# Mutating a minibinder against a group 1 truncated hemoglobin

The target was a group 1 truncated hemoglobin from Pseudomonadota.

Target sequence: MSNALKVLLACTLLAGGCAQSVQSPQSLYAELGGQAGIDRIVDGLLWEIAEDAEIRALFADTDIQRFRNKLAEQLCAVSDGPCVYTGDSMRETHRHLAVTSAQFNRLVDDLIRVMERERIATGAQNALLQRLAAMRGDIVAE

Starting binder sequence: SREERIEELRERIEELVEEAKEILEGAEGKVSKDAYNALQDKLDVYKLKANIKAEDPEVSEKILREGVEELKKMFAAAEAEAAA

This is the structural model for those sequences.
């Protein structure tokens, strides 16, 4: 019955706005807590960066509020949220920062620490990290 | 008004940044090079954190005010150690 119901839900639900129980699994955006959850993740990440002596210097001349807003847009877009990324391309944005592989790895570790603190489900964390990993070549200086 | 309050906070934030710079300038030559670098690093941390909270000037001002107090304590400790 439950397996048959899952199949029927895929076909019939349909109806009901499709958003909640049927339309497919919740989007990654919803699993991150929507815009409010993404904002908490971004604010937390920036705070972790401020505490991280190995990468803090990358941001010494950065307009932090602009960066914050663009990063939130990026995470919303990457997680299939209702956002359009309006910043420079990832390649253009990182052309001036010269992020090393080691610095990228520290950023990832900091992000994981934030998502754990925000109680983001492990599956959602892994999905986000996998999508961000696909962008690594645009971020890390060669 | 709220706008006047926000402008007052922004002026206080600028004053706190200047006060922090004056602490570092006053410490130069009075503490070890390592202690001076630690003071500079701590100032950089508090400035970055305040900028992260710039859309909430009350929080940003509080961060810098606490940062200035911490710098004063670090300078006093570093100065005492240099004198010993």

Every structure here, and every verdict on whether a mutation helped binding, was computed rather than measured.

## 1. Valine 45 to leucine

Mutating the binder's valine 45 to leucine made predicted binding stronger. Both side chains rested against the target's Arg56 from the binder's second helix. Nearby, binder Leu48 picked up target Phe59, while binder Lys49 lost target Ala50. Leucine reaches farther and suits a helix better than valine, either of which may have helped. This mutant became the parent sequence.

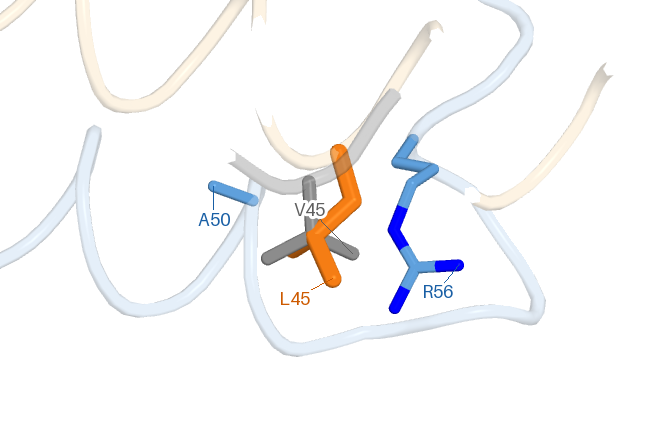
Valine 45 to leucine beside target Ala50 and Arg56, with the old side chain gray, the new one orange and target residues blue. Only one of the repeated predictions is pictured each time, with dashes for its possible hydrogen bonds; only those that persist from model to model count as bonds in the text.

## 2. Glutamate 55 to alanine

Changing glutamate 55 to alanine left the prediction about level, and the parent sequence stayed. This loop glutamate had only grazed the target's Gln65, and alanine made no lasting contact. Binder Asn51 also came off target Ile64. The glutamate apparently contributed little in this pose.

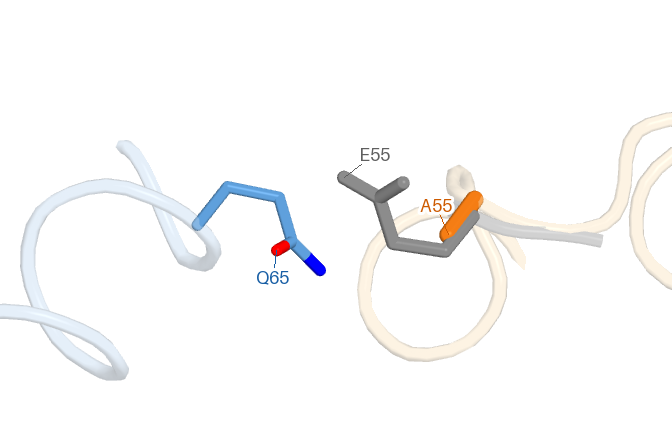
Glutamate 55 to alanine near target Gln65.

## 3. Aspartate 44 to tyrosine

Aspartate 44 to tyrosine was computed to be unfavorable. The aspartate, in the second helix, had brushed the target's Arg56 and Ala60, whereas tyrosine lay against Ala57 and Ala60. Binder Asp41 and Leu45 also gained packing, on target Arg56 and Ala50 respectively. These gains did not explain the decline, though the ring may have been too bulky here.

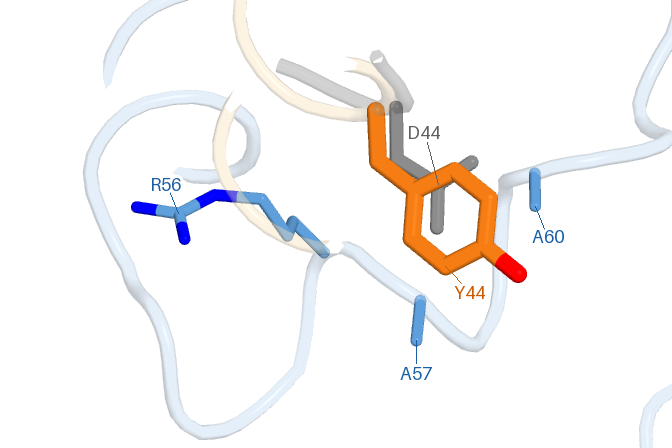
Aspartate 44 to tyrosine with target Arg56, Ala57 and Ala60.

## 4. Aspartate 41 to phenylalanine

With aspartate 41 changed to phenylalanine, the binder came out behind in the prediction. Asp41 had formed a salt bridge from the second helix to the target's Arg56. Without it the binder docked differently, placing the ring among target Leu46, Ile49, Ala50, Phe59 and Ile64. That hydrophobic contact seemingly could not make up for the original arrangement.

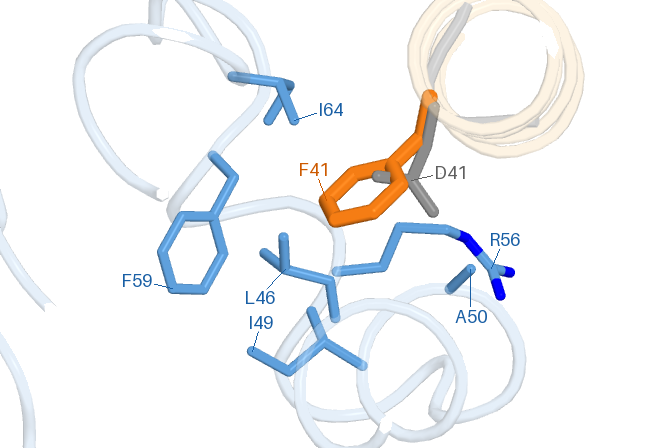
Aspartate 41 to phenylalanine, with the old binder laid onto the new pose, among target Leu46, Ile49, Ala50, Arg56, Phe59 and Ile64.

## 5. Leucine 48 to phenylalanine

The leucine 48 to phenylalanine mutant was inferior by the score. Leu48 sat mid-interface against the target's Ala50, Arg56, Phe59 and Ile64. Phenylalanine kept those partners and added Leu46 and Ile49, but binder Lys53 lost its hold on target Trp47. The larger ring may have filled this patch at the expense of the fit farther along the helix.

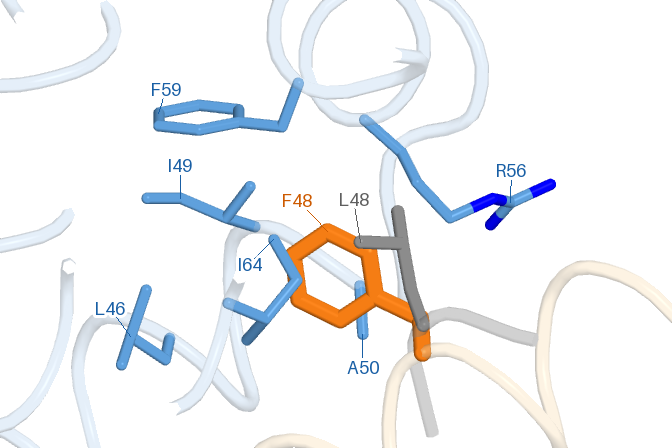
Leucine 48 to phenylalanine against target Leu46, Ile49, Ala50, Arg56, Phe59 and Ile64.

## 6. Alanine 54 to threonine

Alanine 54 to threonine made the binder far less likely to bind, by the model. The alanine, in the loop after the second helix, had touched the target's Gln65. The mutant could not be placed reliably, so the cause was uncertain, but a larger side chain may have crowded this turn.

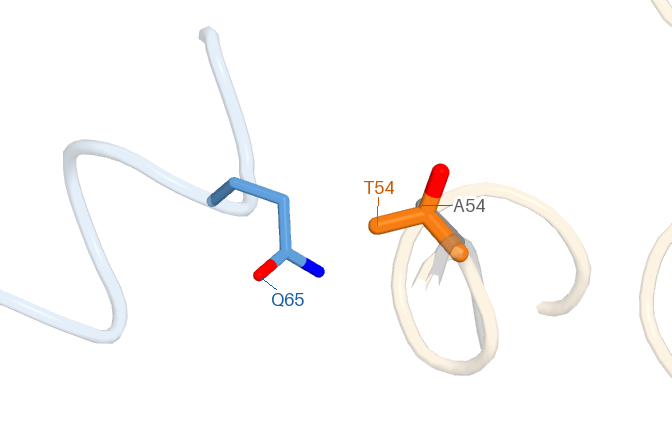
Alanine 54 to threonine beside target Gln65.

## 7. Glutamate 55 to leucine

Predicted binding was weaker after mutating glutamate 55 to leucine. Like glutamate, leucine only skimmed the target's Gln65, although binder Leu45 gained target Ala50. Losing the charge was an unlikely cause, since alanine had been tolerated. Perhaps the problem was a greasy side chain with nowhere to bury itself.

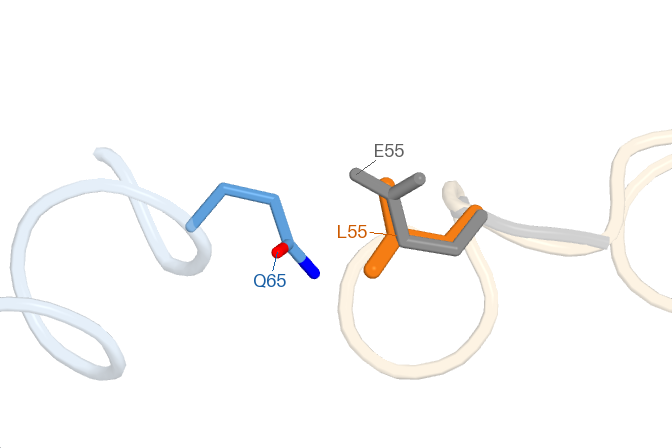
Glutamate 55 to leucine near target Gln65.

## 8. Lysine 49 to tyrosine

Lysine 49 to tyrosine came out far behind in the prediction. From the second helix, the lysine had done double duty, laying its carbon chain on the target's Trp47 and pairing its charge with Glu51. Tyrosine cannot form that salt bridge and is much less flexible, which may be why no dependable binding mode emerged.

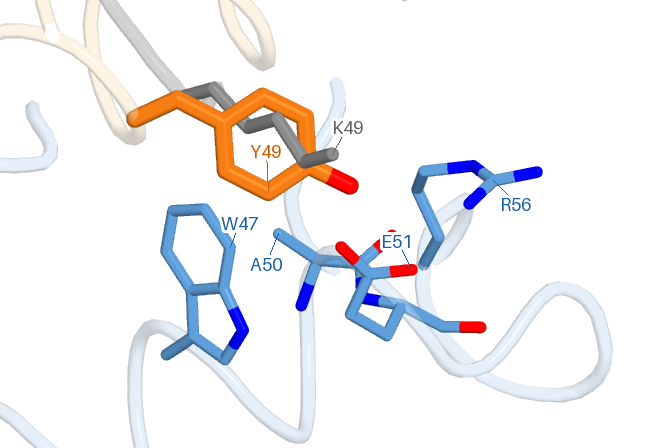
Lysine 49 to tyrosine with target Trp47, Ala50, Glu51 and Arg56.

## 9. Aspartate 44 to valine

The aspartate 44 to valine mutant was superior by the score. Where aspartate had made only glancing contact with the target's Arg56 and Ala60, valine packed against both. A compact nonpolar group plausibly suited the alanine methyl and the arginine's carbon chain. Given the tyrosine result, size seemed to matter as well as hydrophobicity. Val44 joined Leu45 in the parent sequence.

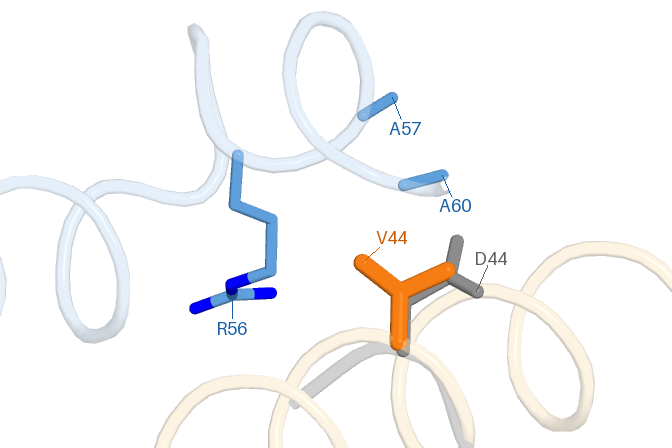
Aspartate 44 to valine with target Arg56, Ala57 and Ala60.

## 10. Aspartate 41 to tyrosine

Mutating aspartate 41 to tyrosine was computed to be strongly unfavorable. The side chain could no longer form the salt bridge to the target's Arg56, and the model found no convincing pose. As with phenylalanine, an aromatic ring appeared to be a poor substitute for the charge pair.

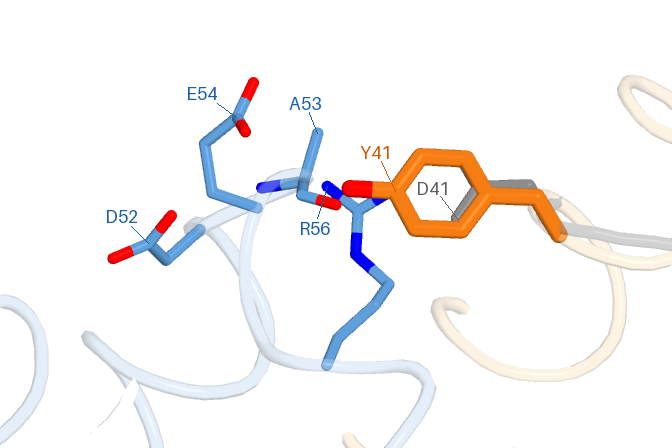
Aspartate 41 to tyrosine, with the mutant laid onto the earlier pose, near target Asp52, Ala53, Glu54 and Arg56.

## 11. Aspartate 41 to glutamate

Aspartate 41 to glutamate left predicted binding much weaker. Glutamate kept the negative charge that had paired with the target's Arg56, adding just one methylene, yet the docking became uncertain. This suggested that the salt bridge depended on aspartate's shorter reach as well as its charge.

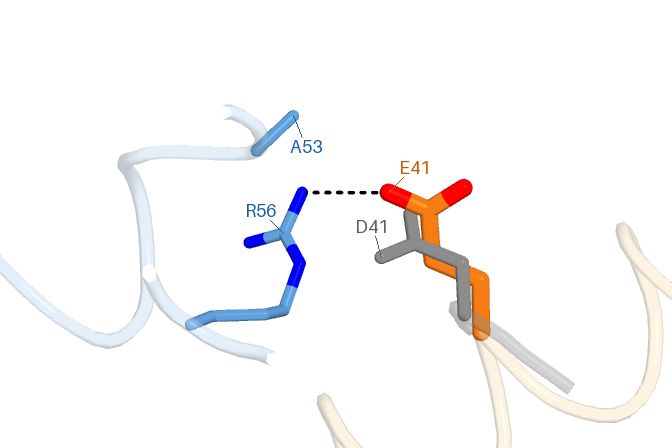
Aspartate 41 to glutamate beside target Ala53 and Arg56.

## 12. Lysine 53 to tyrosine

With lysine 53 mutated to tyrosine, the binder was far inferior by the score. Lys53, at the end of the second helix, had lain against the target's Trp47. Aromatic rings can stack on tryptophan, but this mutant had no reliable placement. A flexible, positively charged chain may have matched the indole ring better.

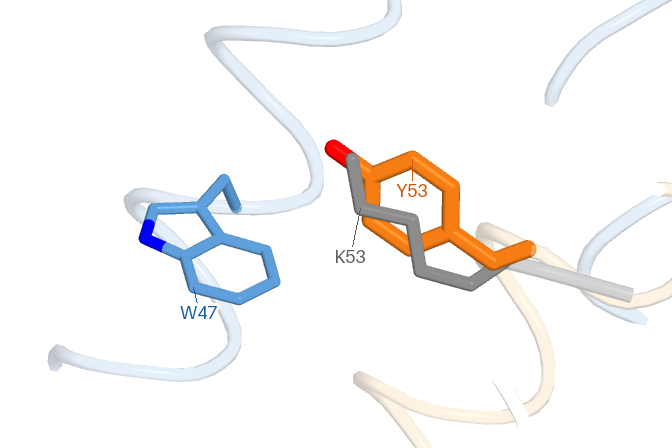
Lysine 53 to tyrosine next to target Trp47.

## 13. Lysine 53 to alanine

The lysine 53 to alanine mutant was much less likely to bind, by the model. Alanine fell short of the target's Trp47, and the backbone hydrogen bond between binder Ile52 and target Gln65 disappeared. With both a large and a small replacement faring badly, the lysine's own contact with the tryptophan looked important.

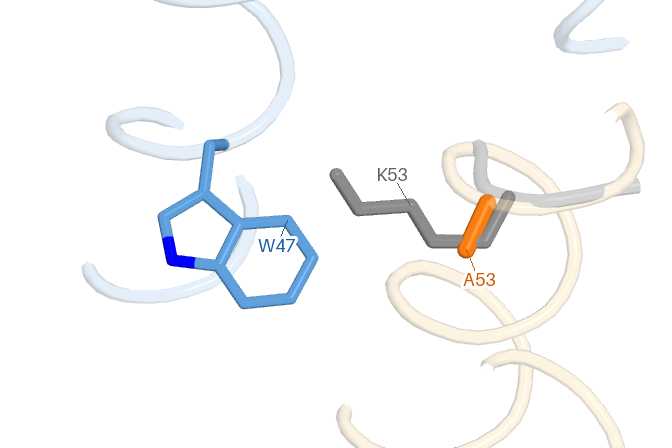
Lysine 53 to alanine next to target Trp47.

## 14. Leucine 45 to isoleucine

Changing leucine 45 to isoleucine put the binder far behind in the prediction. Leucine had been resting on the target's Ala50 and Arg56, whereas its isomer gave no trustworthy pose. Isoleucine, like the original valine, branches right beside the backbone, so both results were consistent with a preference for leucine's more distant branch.

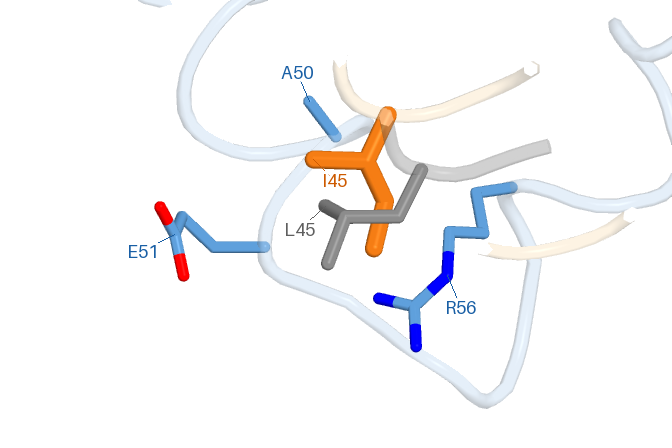
Leucine 45 to isoleucine with target Ala50, Glu51 and Arg56.

## 15. Alanine 54 to asparagine

Alanine 54 to asparagine was computed to be highly unfavorable. The alanine had by now been only grazing the target's Gln65, while asparagine met Arg68 as the binder shifted. Binder Val44 gained target Phe59, and binder Leu48 traded Phe59 for Ile49. Binder Lys49 lost its packing on target Glu51, and binder Asn51 exchanged its backbone hydrogen bond to Gln65 for packing. Together with threonine, this hinted that position 54 disfavored larger polar residues.

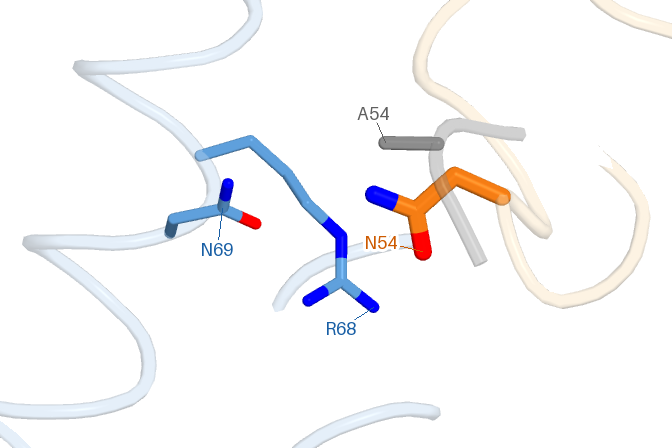
Alanine 54 to asparagine, with the old binder laid onto the new pose, near target Arg68 and Asn69.

## 16. Isoleucine 52 to alanine

Predicted binding was much stronger with isoleucine 52 mutated to alanine. Near the end of the second helix, isoleucine had packed on the target's Leu46 and Trp47 and made a backbone hydrogen bond to Gln65. Alanine kept the packing but not the bond, and the binder shifted. Binder Val44 reached target Phe59, binder Lys47 reached Ile64, and binder Leu48 moved from Phe59 to Ile49. Binder Asn51 lost its backbone bond to Gln65, and binder Lys49 its packing on Glu51.

Many of these changes had also accompanied Asn54, so they could not explain the gain alone. Removing bulk may have let the helix seat more comfortably. Ala52 was carried into the parent sequence.

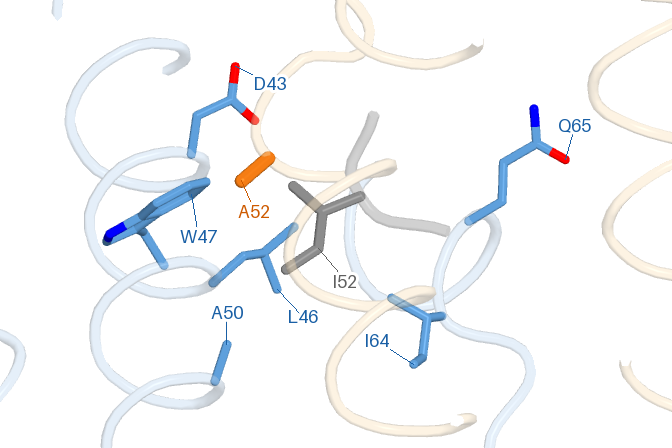
Isoleucine 52 to alanine among target Asp43, Leu46, Trp47, Ala50, Ile64 and Gln65.

## 17. Aspartate 41 to lysine

The aspartate 41 to lysine mutant was far inferior by the score. The salt bridge to the target's Arg56 vanished, and lysine found no stable partner. Reversing the charge presumably replaced attraction with repulsion, so the aspartate still seemed necessary in the shifted pose.

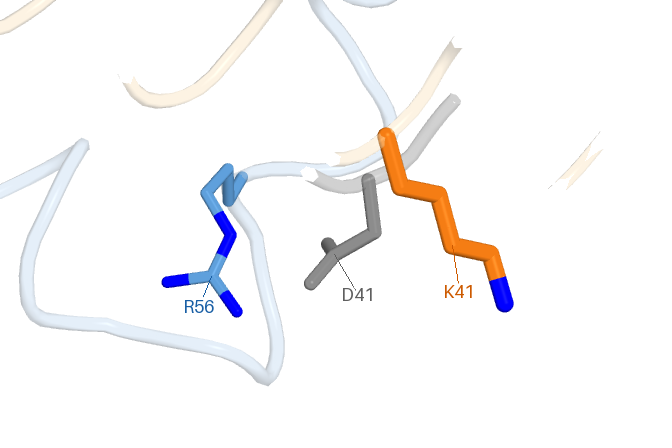
Aspartate 41 to lysine near target Arg56.

## 18. Alanine 52 to glycine

Alanine 52 to glycine made the binder less likely to bind, by the model. Alanine's methyl had nestled against the target's Leu46 and Trp47, while glycine only brushed Asp43 and Leu46. Binder Glu55 also ended up near the like-charged target Asp43. Glycine probably removed too much, and it tends to destabilize helices.

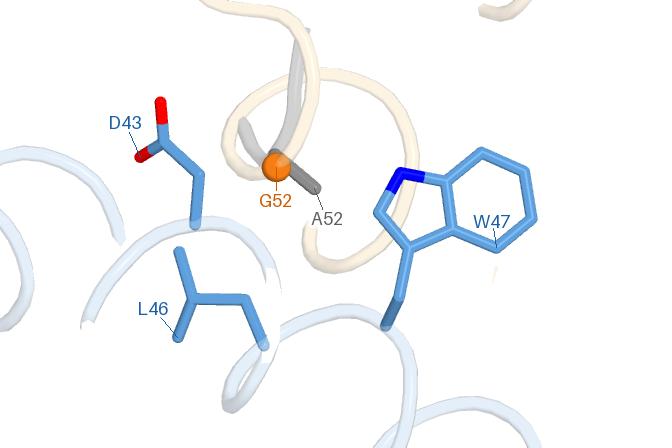
Alanine 52 to glycine with target Asp43, Leu46 and Trp47.

## 19. Leucine 48 to tryptophan

Leucine 48 to tryptophan came out far behind in the prediction. Leucine had contacted the target's Ile49, Ala50, Arg56 and Ile64. Tryptophan gave up Arg56 and spread onto Leu46, Phe59, Thr62 and Phe67. Binder Lys49 regained packing on target Glu51, but binder Val44 lost Phe59, and binder Asn51 lost both Gln65 and its backbone hydrogen bond to Arg68. As with phenylalanine, the bigger ring seemed to gain contacts at its neighbors' expense.

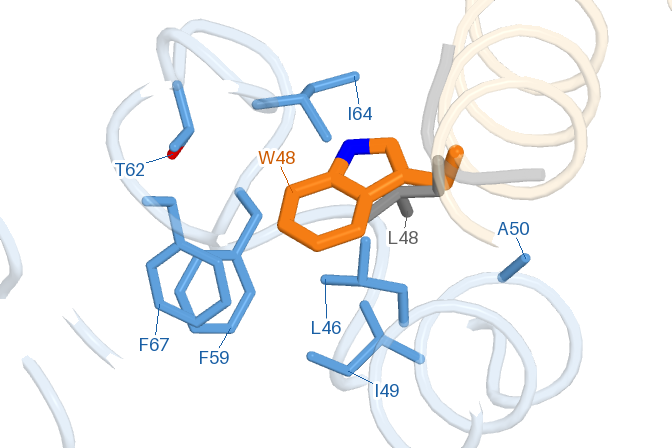
Leucine 48 to tryptophan among target Leu46, Ile49, Ala50, Phe59, Thr62, Ile64 and Phe67.

## What the predictions favored

The best design was mutant 16, combining valine 45 to leucine, aspartate 44 to valine and isoleucine 52 to alanine. Its predicted binding was far stronger than the starting binder's, and its interface was modelled with confidence.

Final sequence: SREERIEELRERIEELVEEAKEILEGAEGKVSKDAYNALQDKLVLYKLKANAKAEDPEVSEKILREGVEELKKMFAAAEAEAAA

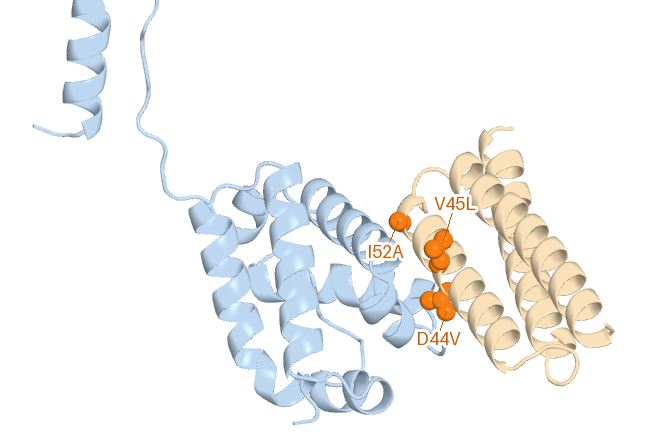
The final complex, with the target pale blue, the binder pale orange and the side chains that differ from the start as orange spheres.

The binder's second helix carried most of the interface. At its center, the predictions favored modest aliphatic side chains: Val44 on the target's Arg56, Phe59 and Ala60, Leu45 on Arg56, Leu48 on Ile49, Ala50, Arg56 and Ile64, and Ala52 on Leu46 and Trp47.

Around that core, they favored keeping binder Asp41 paired with target Arg56, binder Lys49 paired with target Glu51, and both Lys49 and Lys53 lying on target Trp47. Binder Asn51, never mutated, touched target Ile64 and Gln65 and made a backbone hydrogen bond to Arg68. In the loop, binder Ala54 packed on Arg68 and Glu55 formed a salt bridge with it, despite lying near the target's like-charged Asp39. Both loop positions were tested only before the pose shifted.

The predictions argued against aromatic rings at binder positions 41, 44, 48, 49 and 53, even where they added contacts. They also disfavored glutamate or lysine at 41, valine or isoleucine at 45, isoleucine or glycine at 52, alanine at 53, larger polar residues at 54 and leucine at 55. Overall, they favored a closely fitted aliphatic face with precisely placed charges at its edges.